# Side-chain replacements in a nanobody directed at an LXG domain-containing protein

The target, from an LXG domain-containing protein of Bacillales, had the sequence: MEQQIHIMKRTLELSDTMGEALNHIKTQINEGHIENTIQLANDTMTAFVSIIQSMKAFLEELPANQIEIYTDTLVRSFDALITAYEQQQTGKILEILQFNVLPAYKNWRMELRKQLGPYIIS

The starting binder, a nanobody of 121 residues, had the sequence: QVQLVESGGGMVQPGGSLRLSCAASGFFFLLFYMSWVRRAPGKGPEWVSYIGNLGDDTDYADSVKGRFTISRDNAKNTLYLQMNSLKPEDTALYYCARHRYIFSPGGLDIWGQGTQVTVSS

This is the structural model for those sequences.
Amino acid sequence: MEQQIHIMKRTLELSDTMGEALNHIKTQINEGHIENTIQLANDTMTAFVSIIQSMKAFLEELPANQIEIYTDTLVRSFDALITAYEQQQTGKILEILQFNVLPAYKNWRMELRKQLGPYIIS
Amino acid sequence: QVQLVESGGGMVQPGGSLRLSCAASGFFFLLFYMSWVRRAPGKGPEWVSYIGNLGDDTDYADSVKGRFTISRDNAKNTLYLQMNSLKPEDTALYYCARHRYIFSPGGLDIWGQGTQVTVSS
């Protein structure tokens, strides 16, 4: 359990970093700098993959929760975002980010905090 | 400019080994399941193997189990196929292909040009 608490802390920290990166991507696109967002998107996806891999260490030991449902929703929203990037559709990227990705991220992060917070904080 | 480029094919005697590589560019390689598919002369495509985005979910066609090993290096955006104990029946054009959706096996949407493997005496 104590090893898992360290992994839970890292998971929450990476999830916060993801939110910061997603908001920065949105700002950069609104300012006409979509070319600057590719590395931020890559970093966001790398963090997300790291979190999914890290959750294998503790997820089965948590009581019933909605982490996997919200993870699936976020995965689908990222899939749409990636498709829009590959098609170079700037307006579509912003639409998906604002109306699909960010809401799915918010729900996912709230569930992570709800489930992991008690183990990390008194 | 999503692209997959295979290499490492060639001629080899029965019982020999080859290692195929597939260089990926223009997409987030880390997120996708990948496959090897082959096409023997005069035949349609035959699926060979797939590997999950993290490298831990693998499967093989019965005809290559125990002889072929799929792997990936996500830091180098490269997919591999180690082929051991090669048989004349393994002669084919070998394709690297990307699965359509992230984190999930599915239909194949991006293909390389293929690399020729020829197994003969």
């Amino acid at each position: 359990m104590e090893q898992q608490i360290h992994i839970m802390k890292r998971t929450l920290e990476l999830s916060d970093t993801m939110g910061e990166a997603l908001n920065h991507i949105k700002t950069q696109i609104n300012e006409g700098h979509i070319e600057n967002t590719i590395q931020l998107a890559n970093d966001t996806m790398t963090a997300f993959v790291s979190i999914i891999q890290s959750m294998k260490a503790f997820l089965e030991e948590l009581p019933a929760n909605q982490i996997e449902i919200y993870t699936d929703t976020l995965v689908r929203s990222f899939d749409a975002l990636i498709t829009a990037y590959e098609q170079q559709q700037t307006g579509k990227i912003l639409e998906i980010l604002q109306f699909n990705v960010l809401p799915a991220y918010k729900n996912w992060r709230m569930e992570l905090r709800k489930q992991l917070g008690p183990y990390i904080i008194s | 400019q999503v692209q997959l480029v295979e290499s490492g094919g060639g001629m080899v005697q029965p019982g020999g080994s080859l290692r195929l590589s597939c260089a990926a560019s223009g997409f987030f390689f880390l997120l996708f399941y990948m496959s090897w598919v082959r096409r023997a002369p005069g035949k349609g495509p035959e699926w060979v193997s797939y590997i999950g985005n993290l490298g831990d979910d693998t499967d093989y066609a019965d005809s290559v189990k125990g002889r072929f090993t799929i792997s990936r290096d996500n830091a180098k955006n490269t997919l591999y196929l180690q082929m051991n104990s090669l048989k004349p029946e393994d002669t084919a054009l070998y394709y690297c292909a990307r699965h359509r959706y992230i984190f999930s096996p599915g239909g194949l949407d991006i293909w390389g040009q293929g690399t020729q493997v020829t197994v003969s005496s």

The site lay on the target's helices, where hydrophobic residues such as Met45, Val49, Val75 and Ile82 sat among polar ones, including Asn42, Asp79 and Glu86. The starting nanobody met this surface mainly through its CDR1 and CDR3 loops. Residues are numbered sequentially along each chain, not by an antibody scheme. All structures and outcomes described here were predicted by computation, and none was measured in an experiment.

## 1. Phenylalanine 27 to arginine

The first trial changed phenylalanine 27 to arginine in the binder's CDR1, and the variant ranked better than the starting design. Phe27 had only grazed the target's Glu86. Arg27 lay against Ile38 of the target, hydrogen-bonded to Gln39 and made a backbone hydrogen bond to Asn42. Arginine's aliphatic stem and polar tip plausibly suited this mixed patch.

Elsewhere, the binder's Phe28 gained contact with the target's Glu86, and the target's Ile82 exchanged Ile102 for Phe32 as a binder partner. Arg27 was carried forward.

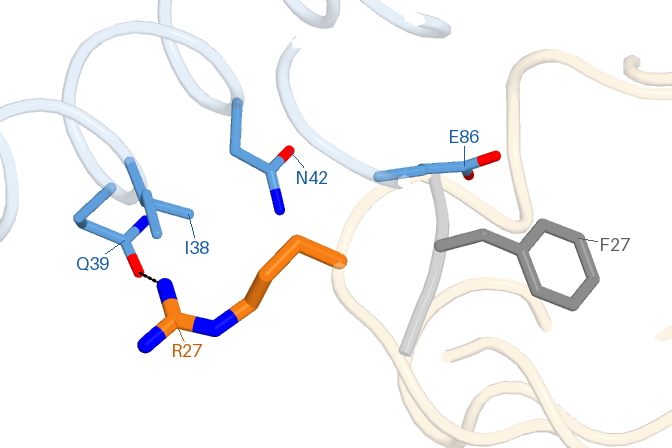
Phenylalanine 27 to arginine, with the old side chain in gray, the new one in orange, and target residues Ile38, Gln39, Asn42 and Glu86 in blue. Only one of the repeated predictions is pictured each time, with dashes for its possible hydrogen bonds; a bond that most other predictions lack is treated as absent in the text.

## 2. Phenylalanine 103 to leucine

Changing phenylalanine 103 to leucine in CDR3 gave a better predicted binder than the best design so far. The ring had touched the target's Phe48, Val49, Ile52 and Val75, of which leucine kept only Val49. However, the binder's Phe28 gained the target's Ile38 and Met45, and Ile102 regained Ile82, while the binder's Leu30 and Leu31 lost Val49 and Ile82, respectively. The smaller side chain may have let both loops settle more favorably. Leu103 was retained.

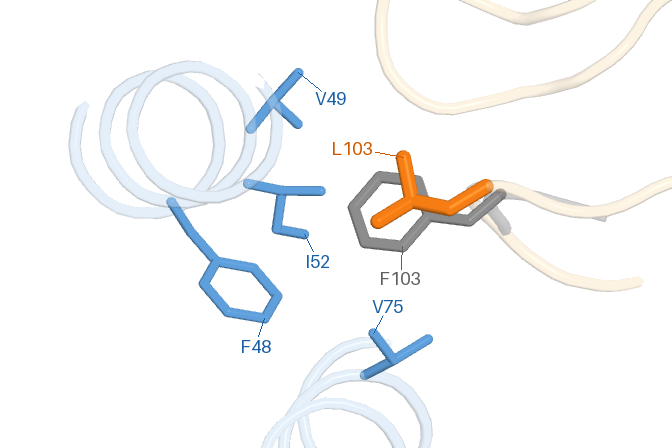
Phenylalanine 103 to leucine, beside target residues Phe48, Val49, Ile52 and Val75.

## 3. Phenylalanine 28 to methionine

The change of phenylalanine 28 to methionine in CDR1 ranked far worse. Phe28 had spanned two helical stretches of the target, touching Ile38, Asn42 and Met45 on one and Ile82, Tyr85 and Glu86 on the other. The variant could not be placed reliably on the target, so its contacts were unknown. A flexible chain probably could not stand in for the broad, rigid ring, and Phe28 stayed.

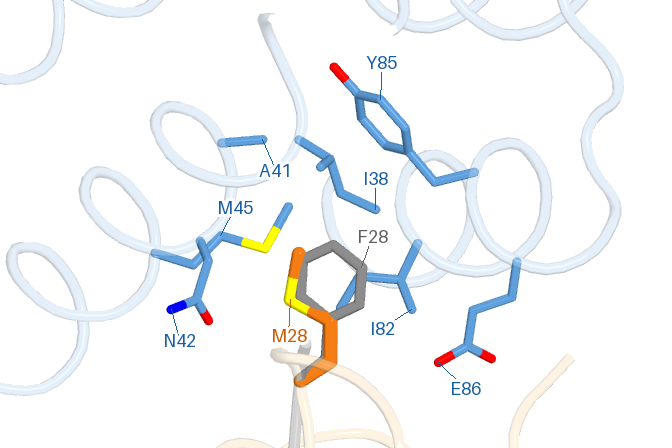
Phenylalanine 28 to methionine, laid onto the earlier design's pose among target residues including Ile38, Met45, Ile82 and Tyr85.

## 4. Leucine 30 to glutamine

Converting leucine 30 to glutamine in CDR1 left the ranking about the same. Leucine had rested against the target's Thr46, whereas glutamine hydrogen-bonded to both Asn42 and Thr46. The new bonds may have only repaid the cost of ordering a flexible amide and removing it from water. The replacement was not kept.

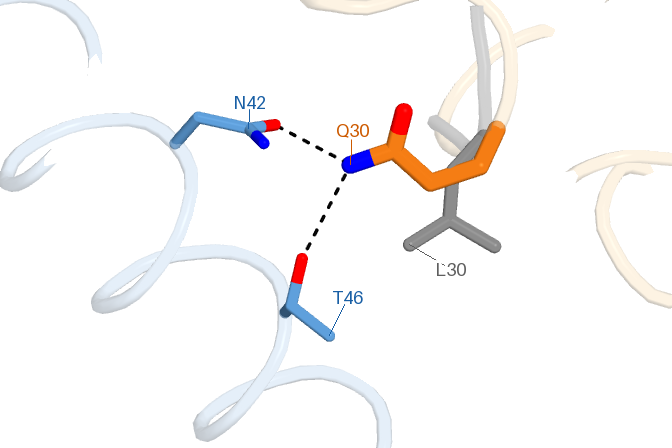
Leucine 30 to glutamine, with target residues Asn42 and Thr46.

## 5. Leucine 103 to valine

A variant changing leucine 103 to valine in CDR3 came out behind in the prediction. Valine kept the contact with the target's Val49 and added Val75, but the neighboring binder residue Ile102 lost the target's Phe78. A shorter side chain, branched close to the backbone, may have shifted the loop unfavorably. Leu103 remained.

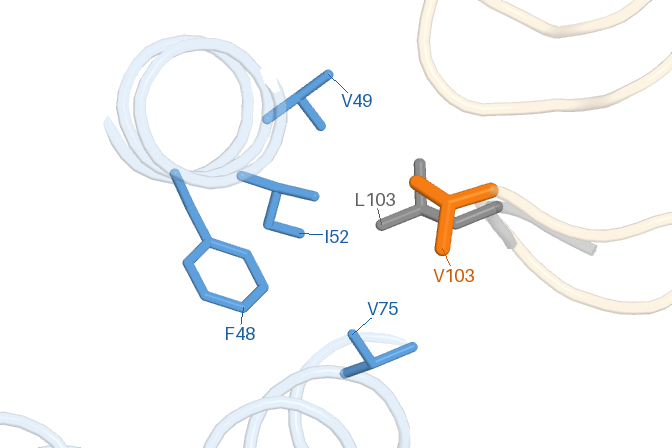
Leucine 103 to valine, near target residues Phe48, Val49, Ile52 and Val75.

## 6. Leucine 30 to asparagine

With the change of leucine 30 to asparagine, the design came out ahead in the prediction. Nonpolar contact with the target's Thr46 gave way to hydrogen bonds with Asn42 and Thr46. The binder's Arg27 also recovered its backbone hydrogen bond to Asn42, which had lapsed since the first trial.

Glutamine had reached the same two partners without benefit, so those bonds alone did not explain the result. Asparagine, one methylene shorter, perhaps formed them with less loss of freedom or a better fit of CDR1. Asn30 joined Arg27 and Leu103 in the best design so far.

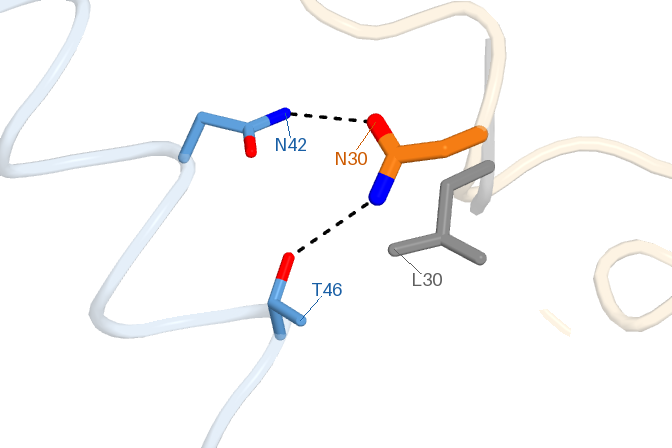
Leucine 30 to asparagine, with target residues Asn42 and Thr46.

## 7. Arginine 27 to phenylalanine

Returning arginine 27 to phenylalanine produced a poorer predicted binder. The contact with the target's Ile38 and the hydrogen bonds to Gln39 and Asn42 disappeared, leaving a marginal approach to Glu86. The binder's Phe28 also lost the target's Tyr85. This agreed with the first trial, and Arg27 was kept.

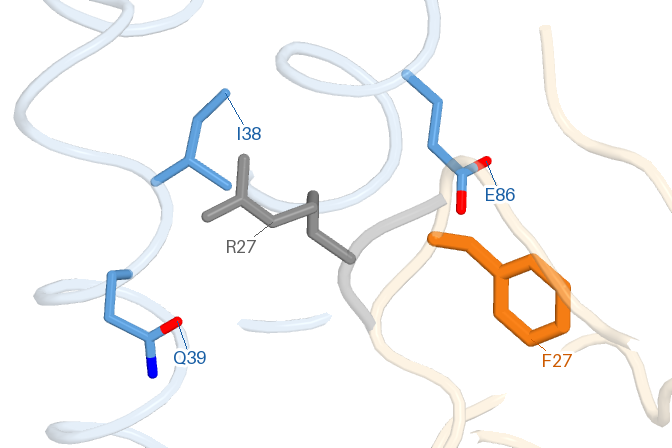
Arginine 27 to phenylalanine, with target residues Ile38, Gln39 and Glu86.

## 8. Arginine 98 to lysine

The design ranked worse after the change of arginine 98 to lysine in CDR3. Arg98 had formed a salt bridge with the target's Glu86, but lysine found no lasting partner on the target, and the binder's Ile102 lost the target's Ile82. Both residues are positively charged, so arginine's longer reach and broad guanidinium group probably mattered. Arg98 stayed.

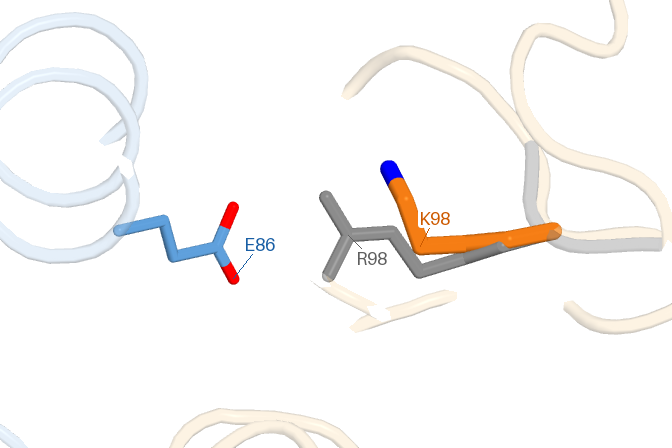
Arginine 98 to lysine, with target residue Glu86.

## 9. Isoleucine 102 to lysine

Changing isoleucine 102 to lysine in CDR3 put the variant far behind in the prediction. Isoleucine had nestled against the target's Val75, Asp79 and Ile82, with a backbone hydrogen bond to Asp79. Lysine merely brushed Val75 and formed no salt bridge with Asp79, while Leu54 in the binder's CDR2 lost the target's Gln53. A charge was probably hard to accommodate in this largely nonpolar spot, and the replacement was discarded.

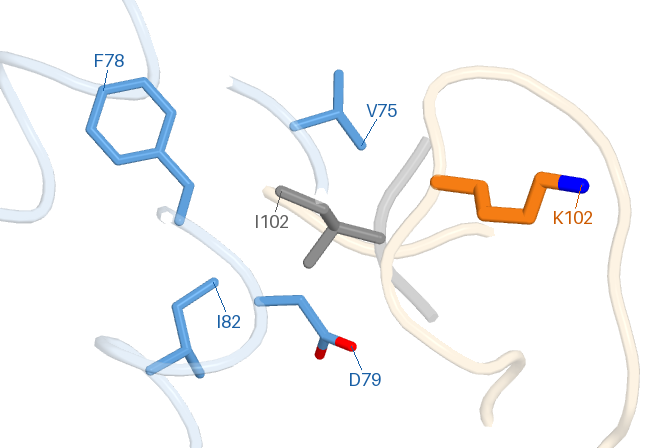
Isoleucine 102 to lysine, among target residues Val75, Phe78, Asp79 and Ile82.

## 10. Phenylalanine 28 to glutamine

The change of phenylalanine 28 to glutamine yielded a far poorer predicted binder. As with methionine, no dependable arrangement of the complex emerged. A polar amide was presumably ill suited to the space that the ring had filled among the target's Ile38, Met45, Ile82 and Tyr85. Phe28 was retained.

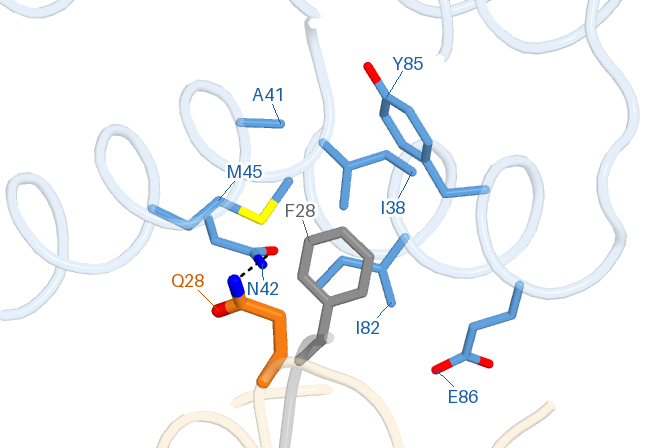
Phenylalanine 28 to glutamine, with target residues including Ile38, Asn42, Met45, Ile82 and Tyr85.

## 11. Phenylalanine 28 to isoleucine

Converting phenylalanine 28 to isoleucine ranked far worse than the best design so far. Of the ring's target partners only Ile82 remained, and a new backbone hydrogen bond from the binder's Ile102 to the target's Arg76 did not compensate. Together with the methionine result, this suggested that hydrophobicity was insufficient without the ring's size and flat shape. The variant was set aside.

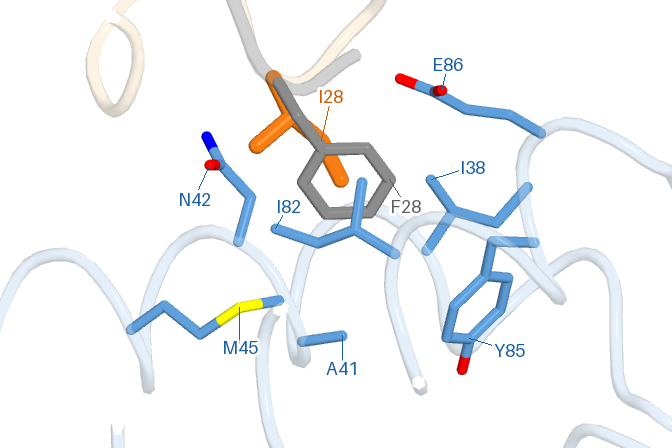
Phenylalanine 28 to isoleucine, with target residues including Ile38, Met45, Ile82, Tyr85 and Glu86.

## 12. Tyrosine 101 to phenylalanine

A change of tyrosine 101 to phenylalanine in CDR3 came out about level in the prediction. Either ring leaned on the target's Asp79, which suggested that the hydroxyl group contributed little. Tyr101 stayed.

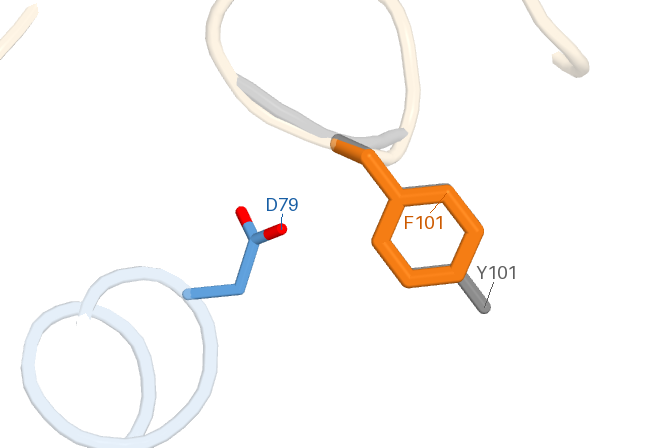
Tyrosine 101 to phenylalanine, beside target residue Asp79.

## 13. Leucine 31 to glycine

Changing leucine 31 to glycine in CDR1 made a far poorer predicted binder. Leucine had pressed against the target's Met45, which glycine scarcely reached. Removing the side chain probably left a gap in the hydrophobic packing and may also have loosened the loop bearing Phe28. Leu31 was kept.

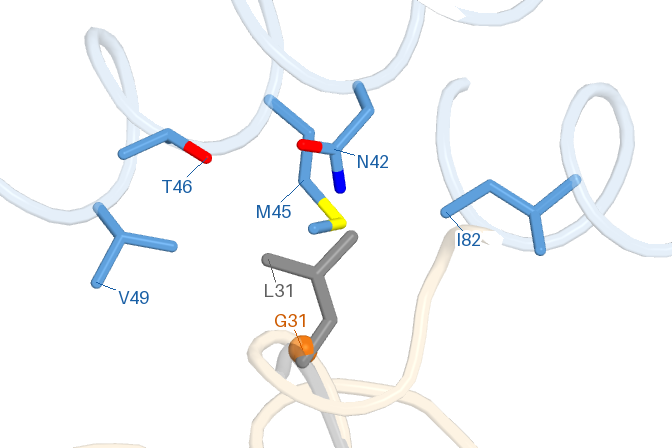
Leucine 31 to glycine, with target residues Asn42, Met45, Thr46, Val49 and Ile82.

## 14. Tyrosine 101 to asparagine

After the change of tyrosine 101 to asparagine, the design ranked about the same. The small amide lay against the target's Asp79 as tyrosine had, so even the aromatic ring appeared dispensable. The replacement was not carried forward.

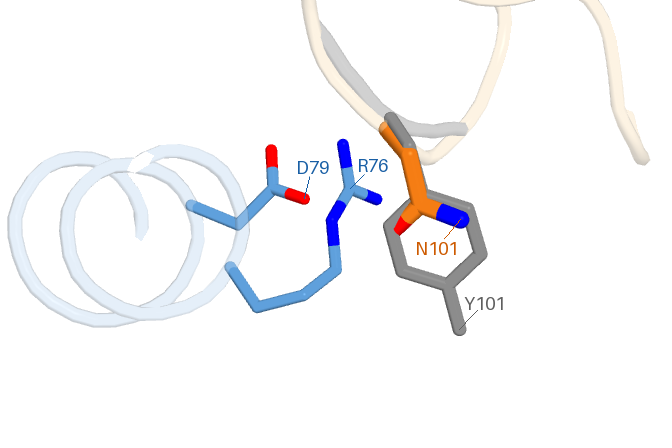
Tyrosine 101 to asparagine, with target residues Arg76 and Asp79.

## 15. Isoleucine 102 to alanine

Shortening isoleucine 102 to alanine left the variant behind in the prediction. Alanine preserved the contact and backbone hydrogen bond with the target's Asp79 but lost Val75 and Ile82. The binder's Leu31 and Leu103 gained the target's Ile82 and Phe48, respectively, while Phe28 lost the target's Met45. The setback was smaller than with lysine, perhaps because alanine kept the backbone bond and introduced no charge. Ile102 remained.

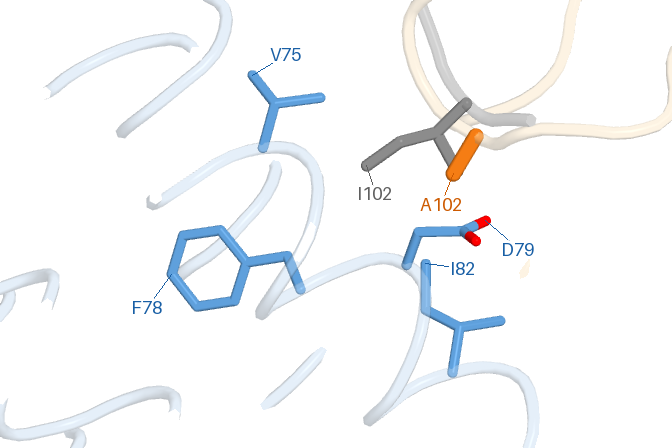
Isoleucine 102 to alanine, among target residues Val75, Phe78, Asp79 and Ile82.

## The final design and the target's preferences

The best design overall came from trial 6 and combined Arg27, Asn30 and Leu103. It ranked far better than the starting nanobody, and its interface was predicted with confidence.

Its sequence was: QVQLVESGGGMVQPGGSLRLSCAASGRFFNLFYMSWVRRAPGKGPEWVSYIGNLGDDTDYADSVKGRFTISRDNAKNTLYLQMNSLKPEDTALYYCARHRYILSPGGLDIWGQGTQVTVSS

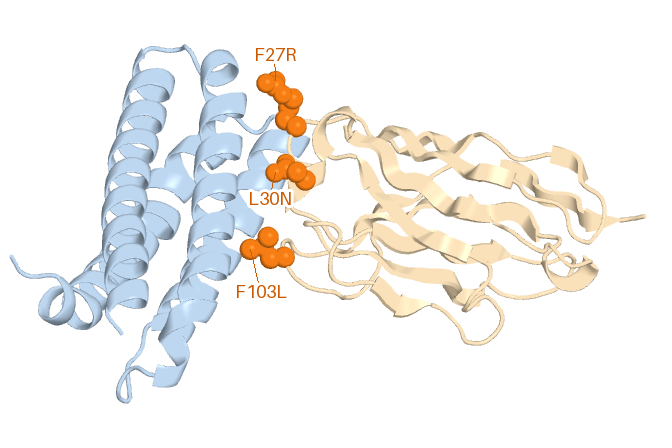
The whole final complex, with the target in pale blue, the binder in pale orange and the side chains that differ from the start as orange spheres.

The predictions favored a binder with a hydrophobic center: an aromatic ring at position 28 spanning the target's helices, leucine at 31 against the target's Met45, and isoleucine at 102 against its Val75 and Ile82. At binder position 103, facing the target's Val49, leucine was preferred to both the larger phenylalanine and the smaller valine.

Around this center they favored polar side chains of suitable reach: arginine at 27 for the target's Ile38 and Gln39, asparagine at 30 for its Asn42 and Thr46, and arginine at 98 for its Glu86. Binder position 101 tolerated both replacements tried. The changes most to be avoided, according to the predictions, were removing the ring at 28, removing the side chain at 31 and placing lysine at 102, followed by lysine at 98, alanine at 102, valine at 103 and phenylalanine at 27.